# Shaping a Minibinder for a DUF4440 Protein

The target is a DUF4440 domain-containing protein from Bacteroidota.

Target sequence: MNKKNYFHIATAFIALSLFSVACSSPAPEEAAVPEAMQEPIAATPDMAAIKAEIQALEIAWAAADNAGDVAALLAFYTDDAVSMGGDSPMAVGKAAIQKEIEASMASRPAGTTVKYEVLDVFGNENTVTEVGKTTRMDASGKVISSGKYMAVWEKRDGKYLCVADISNNDSKEN

Starting binder: MDDETAEIVIEVFQQLFENAMKNPDGDPAAEELLQKFIRIIYIAYGGKDERIMKLFMEVMKARKKKS

Predicted complex (target, then binder):
């Protein structure tokens, strides 16, 4: 099968490649470029693996929340993170976020627990936007409220940290 | 994008807008981060769902009129 227009296009790409390589490395003669190996210039992120990684973080987050571990909760955030929950004003930075966490813990009934479910993730390996659901249960395990959230994670030193999150409760007056 | 995910994004976006409008004299650094977060949502979802694109355009228009 002979595609004349394709050969024309291939020639143009070769010329652009030469232009892009300002300093010619030893161009391997055709035999050195395996057809199966094209330099993957930009790898498509493995979003399923990223989603699983974010879900594991949310499980750890829920565990910290359920244990009342303020320090562990704060460690999920960057120093300059932004958090907006429910009817609360926007909290900017760990000091403001800490005050919101402490107020939330002080106001909730004893034995209340939370669970977070990741619905979707977008972005790339370095910056991940998450959409998720929240379920809250009382001491008997009864669902007492549900909600939804979005979070933005940045990878720093191989570790995702939350740079922003926004959440609200589902309506109770249906 | 399925309808459940789109509805969550829309509601979070509305919350983001409402909180920004409650505090027009808010911290400038907080406003900058809020605008960055709005942009991240637009990039992530604005081209994937027409409902989200339309809502984003309405929010940005209303913010410009917040005199």
């Amino acid at each position: 099968m002979n595609k004349k227009n394709y050969f024309h296009i291939a020639t143009a790409f070769i010329a652009l490649s030469l232009f892009s390589v300002a300093c010619s490395s030893p161009a391997p003669e055709e035999a050195a470029v395996p057809e199966a190996m094209q330099e993957p210039i930009a790898a498509t992120p493995d979003m399923a693996a990223i989603k699983a990684e974010i879900q594991a973080l949310e499980i750890a987050w829920a565990a910290a929340d359920n244990a009342g571990d303020v320090a562990a909760l704060l460690a999920f955030y960057t120093d300059d993170a932004v958090s907006m929950g429910g009817d609360s004003p926007m909290a900017v930075g760990k000091a403001a976020i800490q005050k919101e966490i402490e107020a939330s813990m002080a106001s909730r009934p004893a034995g209340t627990t939370v669970k977070y479910e990741v619905l979707d993730v977008f972005g790339n390996e370095n910056t991940v936007t998450e959409v998720g659901k929240t379920t809250r249960m009382d001491a008997s395990g009864k669902v007492i409220s549900s909600g939804k959230y979005m979070a933005v994670w940045e990878k720093r030193d191989g570790k995702y940290l939350c740079v922003a999150d926004i959440s609200n409760n589902d309506s109770k007056e249906n | 994008m399925d309808d459940e995910t789109a509805e969550i994004v829309i509601e979070v976006f509305q919350q983001l807008f409402e909180n920004a409008m409650k505090n027009p004299d808010g911290d400038p650094a907080a406003e900058e981060l809020l605008q960055k977060f709005i942009r991240i949502i637009y990039i992530a979802y604005g081209g994937k769902d027409e409902r989200i694109m339309k809502l984003f355009m309405e929010v940005m228009k209303a913010r410009k009129k917040k005199s």

Every structure and every change in binding described here is a computed prediction, not a measurement.

## Binder helices on the target's strands

Round 1 sets V9I against the starting design, our first template, and predicted binding is equivalent. On binder helix 1, V9 rests against target M150. The slightly larger isoleucine also reaches target V131 as the pose shifts, but the added contact brings no clear gain, so valine stays.

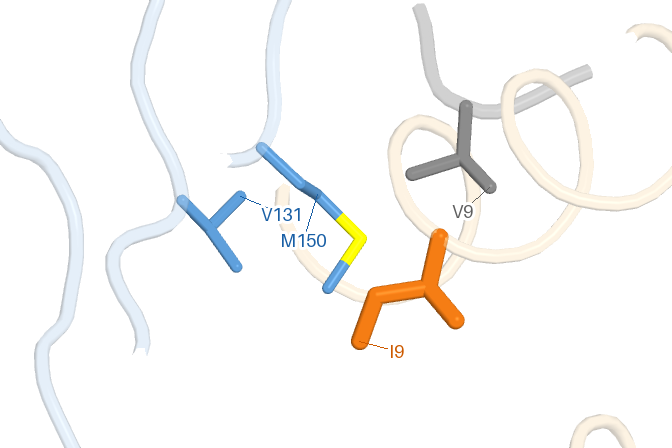
V9I beside target V131 and M150, with the old side chain gray, the new one orange and target residues blue. Here and below, any dashes link polar atoms that lie close in one sampled model; the discussion ignores those that don't recur across predictions.

In round 2, the predicted effect of Q15D+Y45F is to reduce binding. In the template, Q15 hydrogen-bonds to target N168 and the backbone of G86 and S167, while Y45 on helix 2 lies against target F122. The changes shorten and charge one side chain and remove a hydroxyl from the other. The variant cannot be placed reliably, and neither change can be blamed alone.

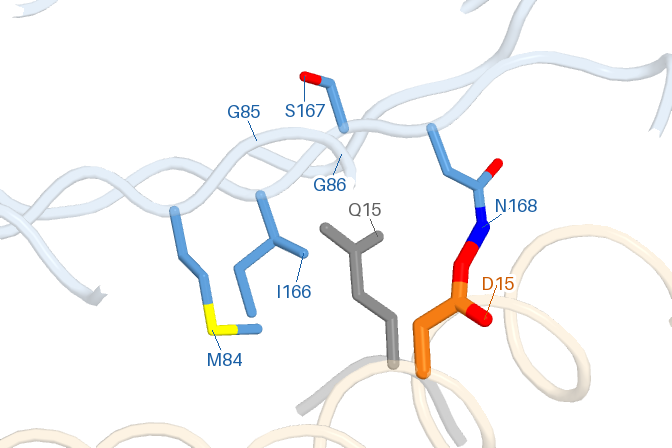
Q15D with target M84, G86, I166, S167 and N168.

Round 3 pairs T5I+E32N, and the prediction is favorable. T5 on helix 1 touches target V131, and I5 adds target D120. The pose shifts, and binder Q15 stops packing against target N168. N32, like E32, has no lasting target contact, so a better nonpolar fit at position 5 is a plausible cause, though it is not isolated. Both changes enter the template.

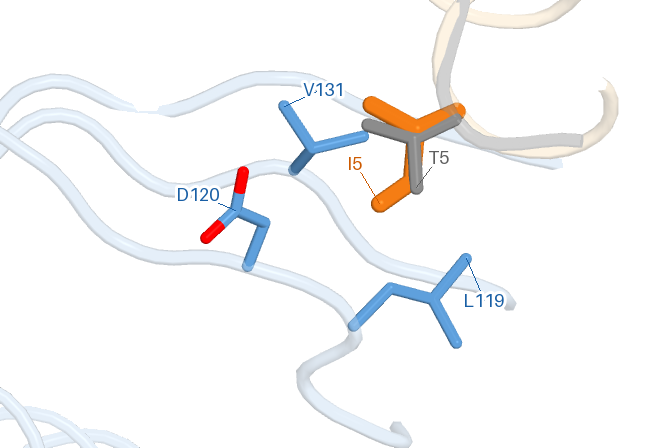
T5I with target L119, D120 and V131.

The I40L variant of round 4 looks, in the model, like neither a better nor a worse binder than the template. I40 on helix 2 meets target F122 and T129. Leucine, equally large but branched farther from the backbone, keeps only F122 in a shifted pose. It is not adopted.

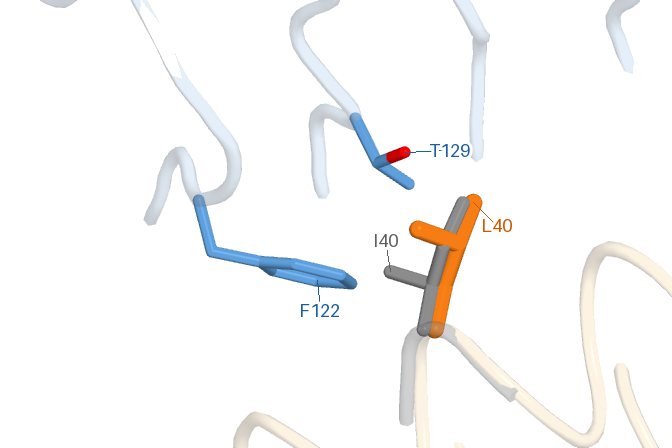
I40L near target F122 and T129, with the old binder laid onto the new pose.

Incorporating I5Y+L16Y in round 5 is expected to reduce affinity sharply. In the template, I5 sits against target D120 and V131, and L16 against target M84 and I166. Two bulky rings may be more than this face of helix 1 can accommodate, but there is no trustworthy pose to confirm that.

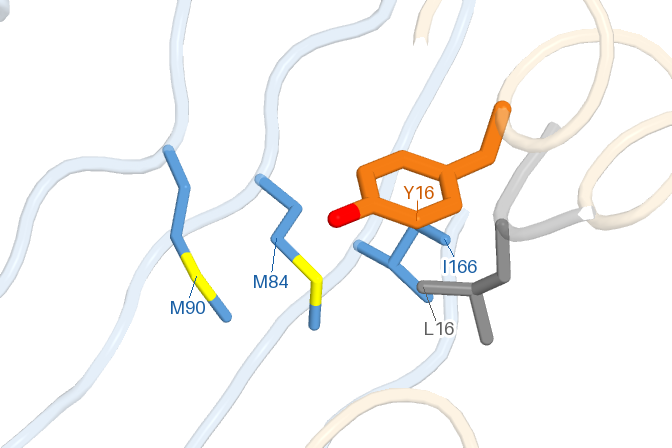
L16Y with target M84, M90 and I166.

Should the binder carry Q15D+F56Y, as in round 6, its predicted affinity falls. F56 on helix 3 makes no consistent target contact, whereas Q15 hydrogen-bonds to target G86, S167 and N168. The variant's placement is uncertain. Aspartate has now appeared in two losing pairs, which raises suspicion without isolating its effect.

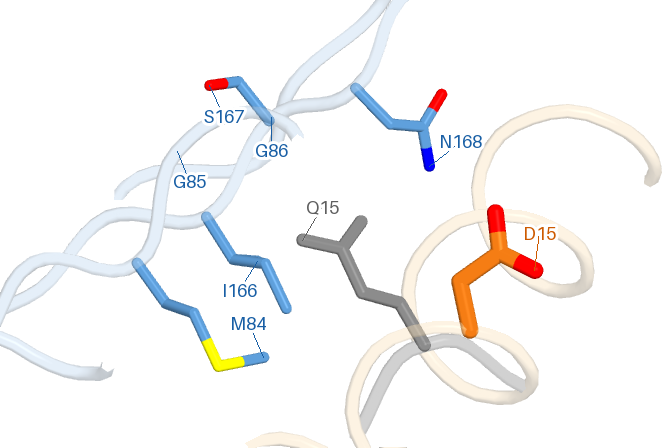
Q15D near target G86, S167 and N168, with the variant laid onto the earlier design's pose.

Round 7 compares Q15L with the template, and the two come out equivalent in the model. Leucine cannot make glutamine's side-chain hydrogen bonds and instead leans on target N168. The pose shifts and binder E11 gains a hydrogen bond to that same residue, perhaps compensating. The template keeps Q15.

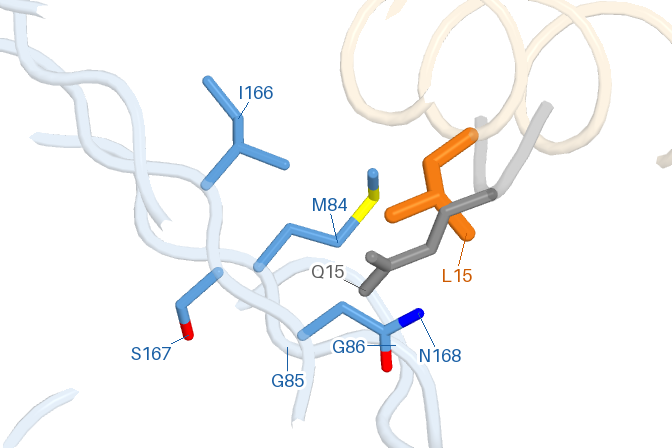
Q15L with target G86, I166, S167 and N168.

## Helix 2 and the surface around target F122

What I40R does in round 8 is improve predicted binding. Isoleucine lies against target F122 and T129, while arginine reaches target V152. Its long stem may supply nonpolar contact while its charged tip complements nearby target E154, although no salt bridge is seen. R40 joins the template.

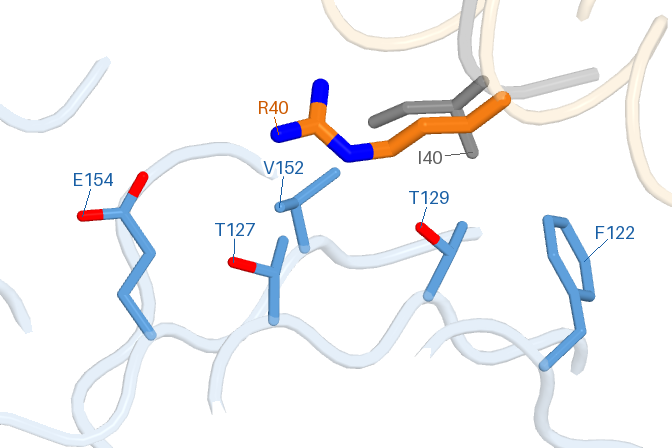
I40R with target F122, T127, T129, V152 and E154.

For A44I in round 9, the prediction is strongly unfavorable. Both alanine and isoleucine touch target F122, and binder L33 even gains contact with target A164, so the contacts do not explain the loss. One inference is that helix 2 lies too close to the target here for a bulky, branched side chain.

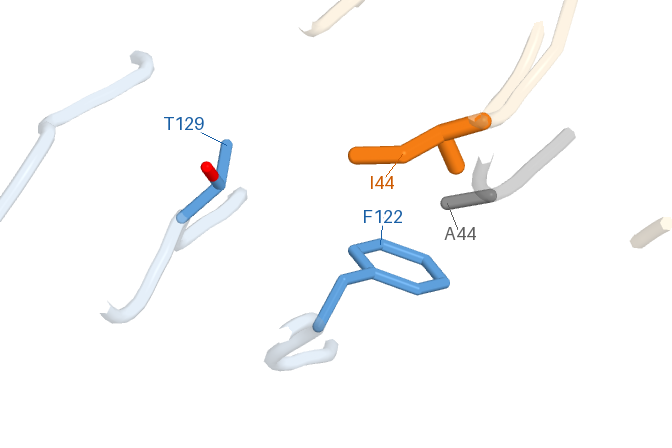
A44I with target F122 and T129.

Round 10's K36M+R40Q variant is modelled as a worse binder than the template. K36 only grazes target E154, whereas M36 settles against target V152 and V163. Position 40 trades its contact with target V152 for a hydrogen bond to T129. Removing two positive charges near an acidic residue may outweigh the new contacts, though the two changes cannot be separated.

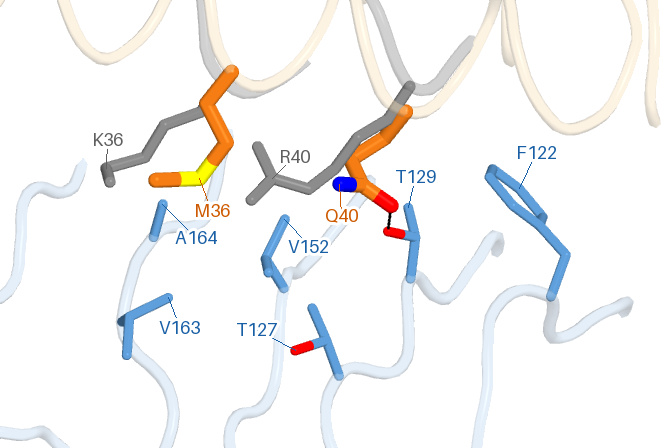
K36M+R40Q near target T129, V152 and V163, with the old binder laid onto the new pose.

## Helix 1 and the surface around target V131

Introducing I5H+A30M in round 11 is predicted to cut affinity severely. In the template, I5 covers target L119, D120 and V131, and A30 on helix 2 just brushes target M90. Polar histidine may suit the largely nonpolar patch poorly, or methionine may crowd the target loop. With no dependable pose, both remain guesses.

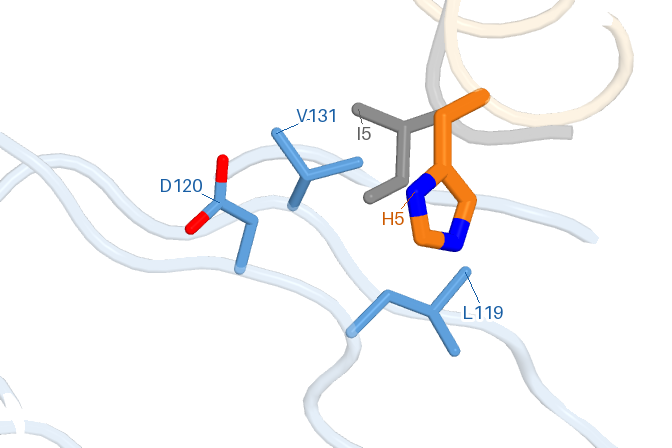
I5H near target L119, D120 and V131, with the variant laid onto the earlier design's pose.

If the binder takes I8Y+Q15M, in round 12, its computed affinity drops. I8 contacts target V131 and K148. Y8 instead spreads over target K148, Y149 and M150 and hydrogen-bonds to the backbone of K148 and I166. M15 touches target I166 and N168 without glutamine's hydrogen bonds. As the pose shifts, binder E4 loses target L119 and its salt bridge to K133, suggesting that local gains are paid for elsewhere.

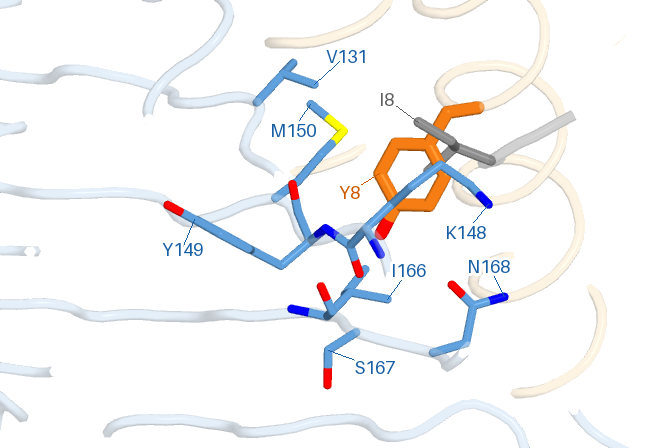
I8Y with target V131, K148, Y149, M150 and I166.

Round 13 weighs I8A against the template and finds predicted binding equivalent. Alanine keeps target K148 but gives up V131. Binder I5, E11 and Q15 also lose some packing, while V9 picks up target V131 and V12 picks up target K148. The helix seems able to redistribute its contacts. The template retains I8.

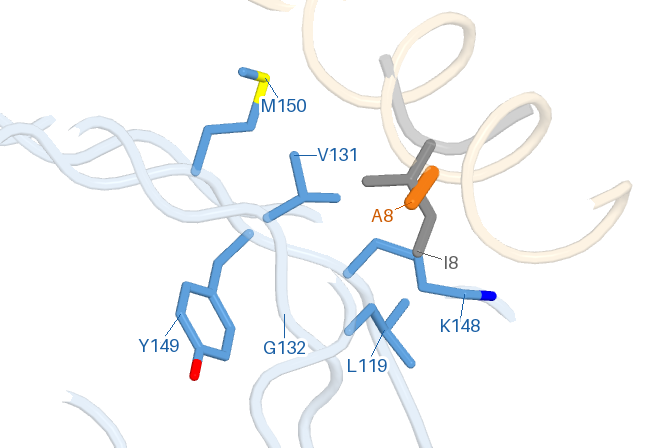
I8A with target L119, V131, K148 and M150.

## Helix ends and the rim of the interface

In round 14, the modelled effect of Y45W is to reduce binding greatly. In this template, Y45 hydrogen-bonds to target D120 and lies against F122 and V131. Tryptophan keeps only F122, the pose shifts, and binder E4 leaves target L119. The larger ring, lacking a hydroxyl, probably matches this mixed polar and nonpolar site less well.

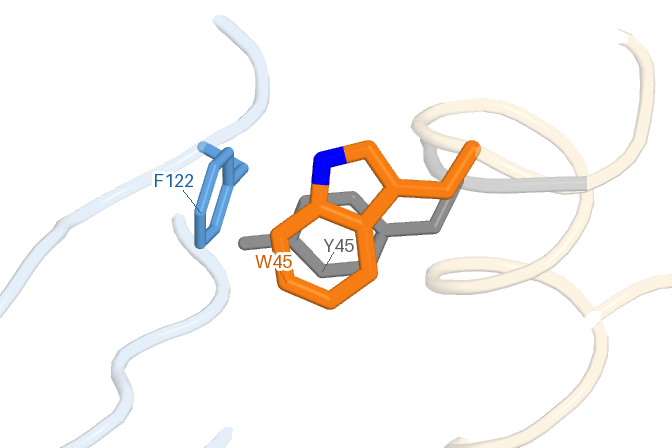
Y45W near target F122, with the old binder laid onto the new pose.

Round 15 brings Q15Y+A44S, an unfavorable pair by prediction. Y15 rests on target I166 and N168 but forfeits the hydrogen bonds to S167 and N168. S44 touches target F122 as alanine does, and binder I5 loses target V131. The cost could lie in these losses or in placing a hydroxyl against a nonpolar ring.

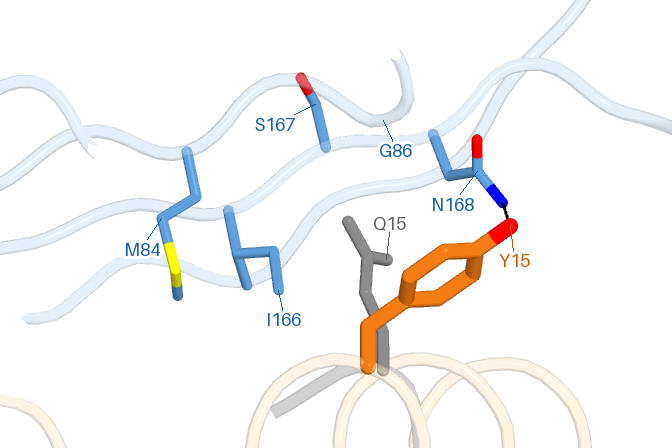
Q15Y with target M84, I166, S167 and N168.

The F13L+A29M variant of round 16 looks, in the model, like a better binder than the template. Position 13 has no stable target contact before or after. A29 skims target M90 and V92, and M29 skims only V92. Elsewhere, binder L34 gains target M90 and binder I43 gains target F122, so the pair may act indirectly by adjusting how helix 2 sits. Both changes are carried forward.

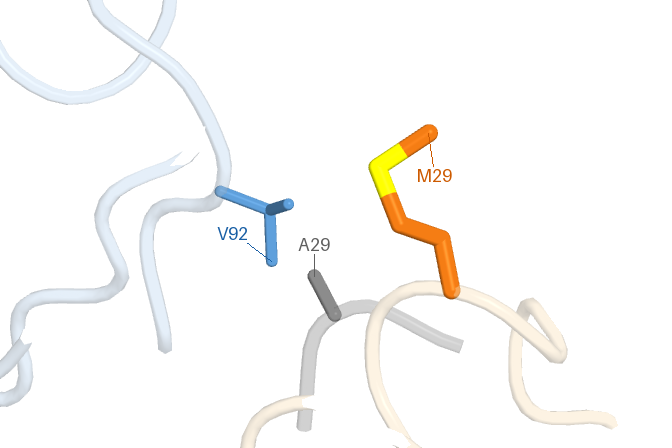
A29M near target V92, with the old binder laid onto the new pose.

Incorporating Q15D+N19Q in round 17 is expected to leave affinity about the same. D15 keeps the hydrogen bond to target N168 but loses I166 and S167. Q19 touches target M84 as N19 does, and binder F37 gains target M150. Aspartate is therefore tolerated in this setting, whether because of its partner change or the newer template. The pair is not kept.

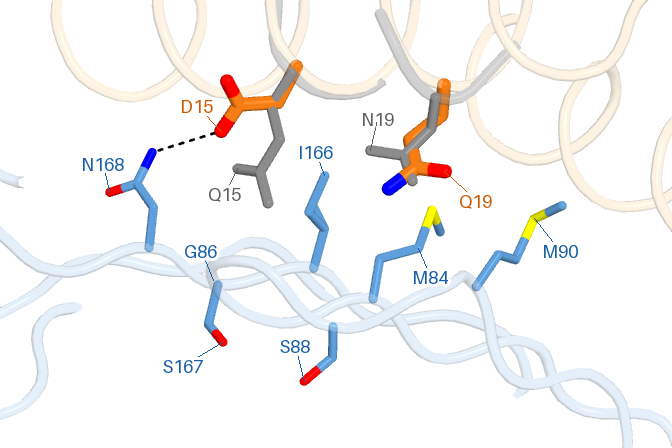
Q15D+N19Q with target M84, M90, I166, S167 and N168.

Should the binder carry D2S+P28K, as in round 18, its predicted affinity falls steeply. Neither position, one in a loop and one on helix 2, holds a target contact before or after. Binder I5 loses target V131, and R40 loses target T127. Binder F37 trades target M84 for M150 and A151, and binder E11 approaches the like-charged target D170. The changes may disturb how the helices begin, but the contacts give no direct cause.

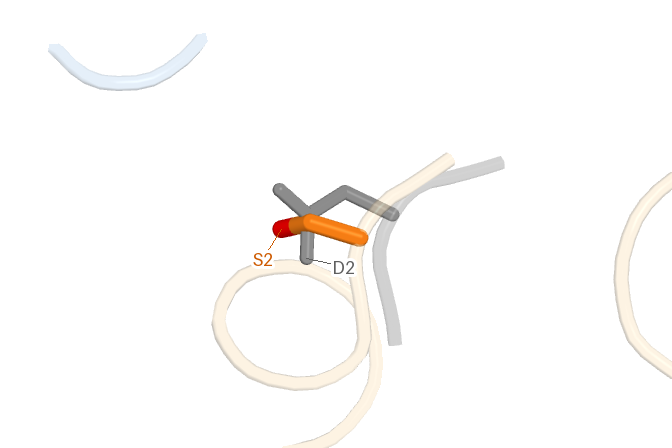
D2S, with no target residue close enough to be drawn.

## The interface as a whole

The best design is the template from round 16. It carries T5I+F13L+A29M+E32N+I40R and is predicted to bind far better than the start, with a confidently modelled interface.

Final binder: MDDEIAEIVIEVLQQLFENAMKNPDGDPMAENLLQKFIRRIYIAYGGKDERIMKLFMEVMKARKKKS

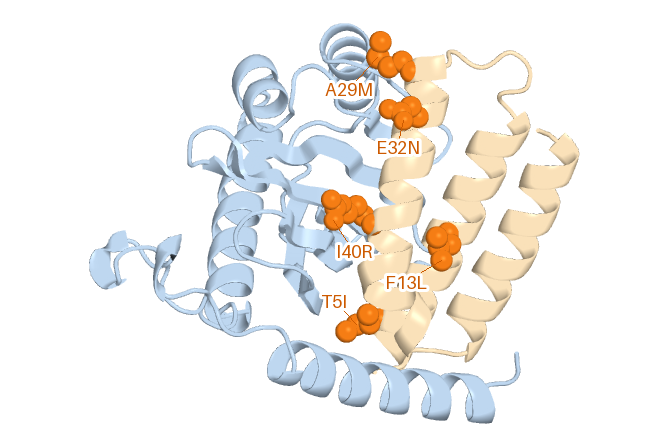
The final complex, with the target pale blue, the binder pale orange and side chains that differ from the start as orange spheres.

The predictions favor two largely nonpolar helical faces laid across the target's strands. On helix 1, aliphatic I5, V9, V12 and L16 cover target L119, V131, M150, I166 and M84, and position 8 accepts isoleucine or alanine. On helix 2, L33, L34, F37 and I41 cover target V82, M84, V152 and M150. Around target F122 and its neighbors, the preference is for arginine at binder position 40, a small alanine at 44 and a hydrogen-bonding tyrosine at 45.

Polar contacts complete the modelled interface. Binder E4 and E11 pair with target K133 and K148, and Q15 bonds to target S167 and N168, although leucine there does about as well.

The predictions argue against isoleucine at binder position 44 and tryptophan at 45. Less certainly, because the changes come in pairs, they disfavor aromatic rings at 5, 8 and 16 and the loss of positive charge at 36 and 40. They also favor keeping D2 with P28, and L13 with M29, even though these binder residues make little or no contact with the target.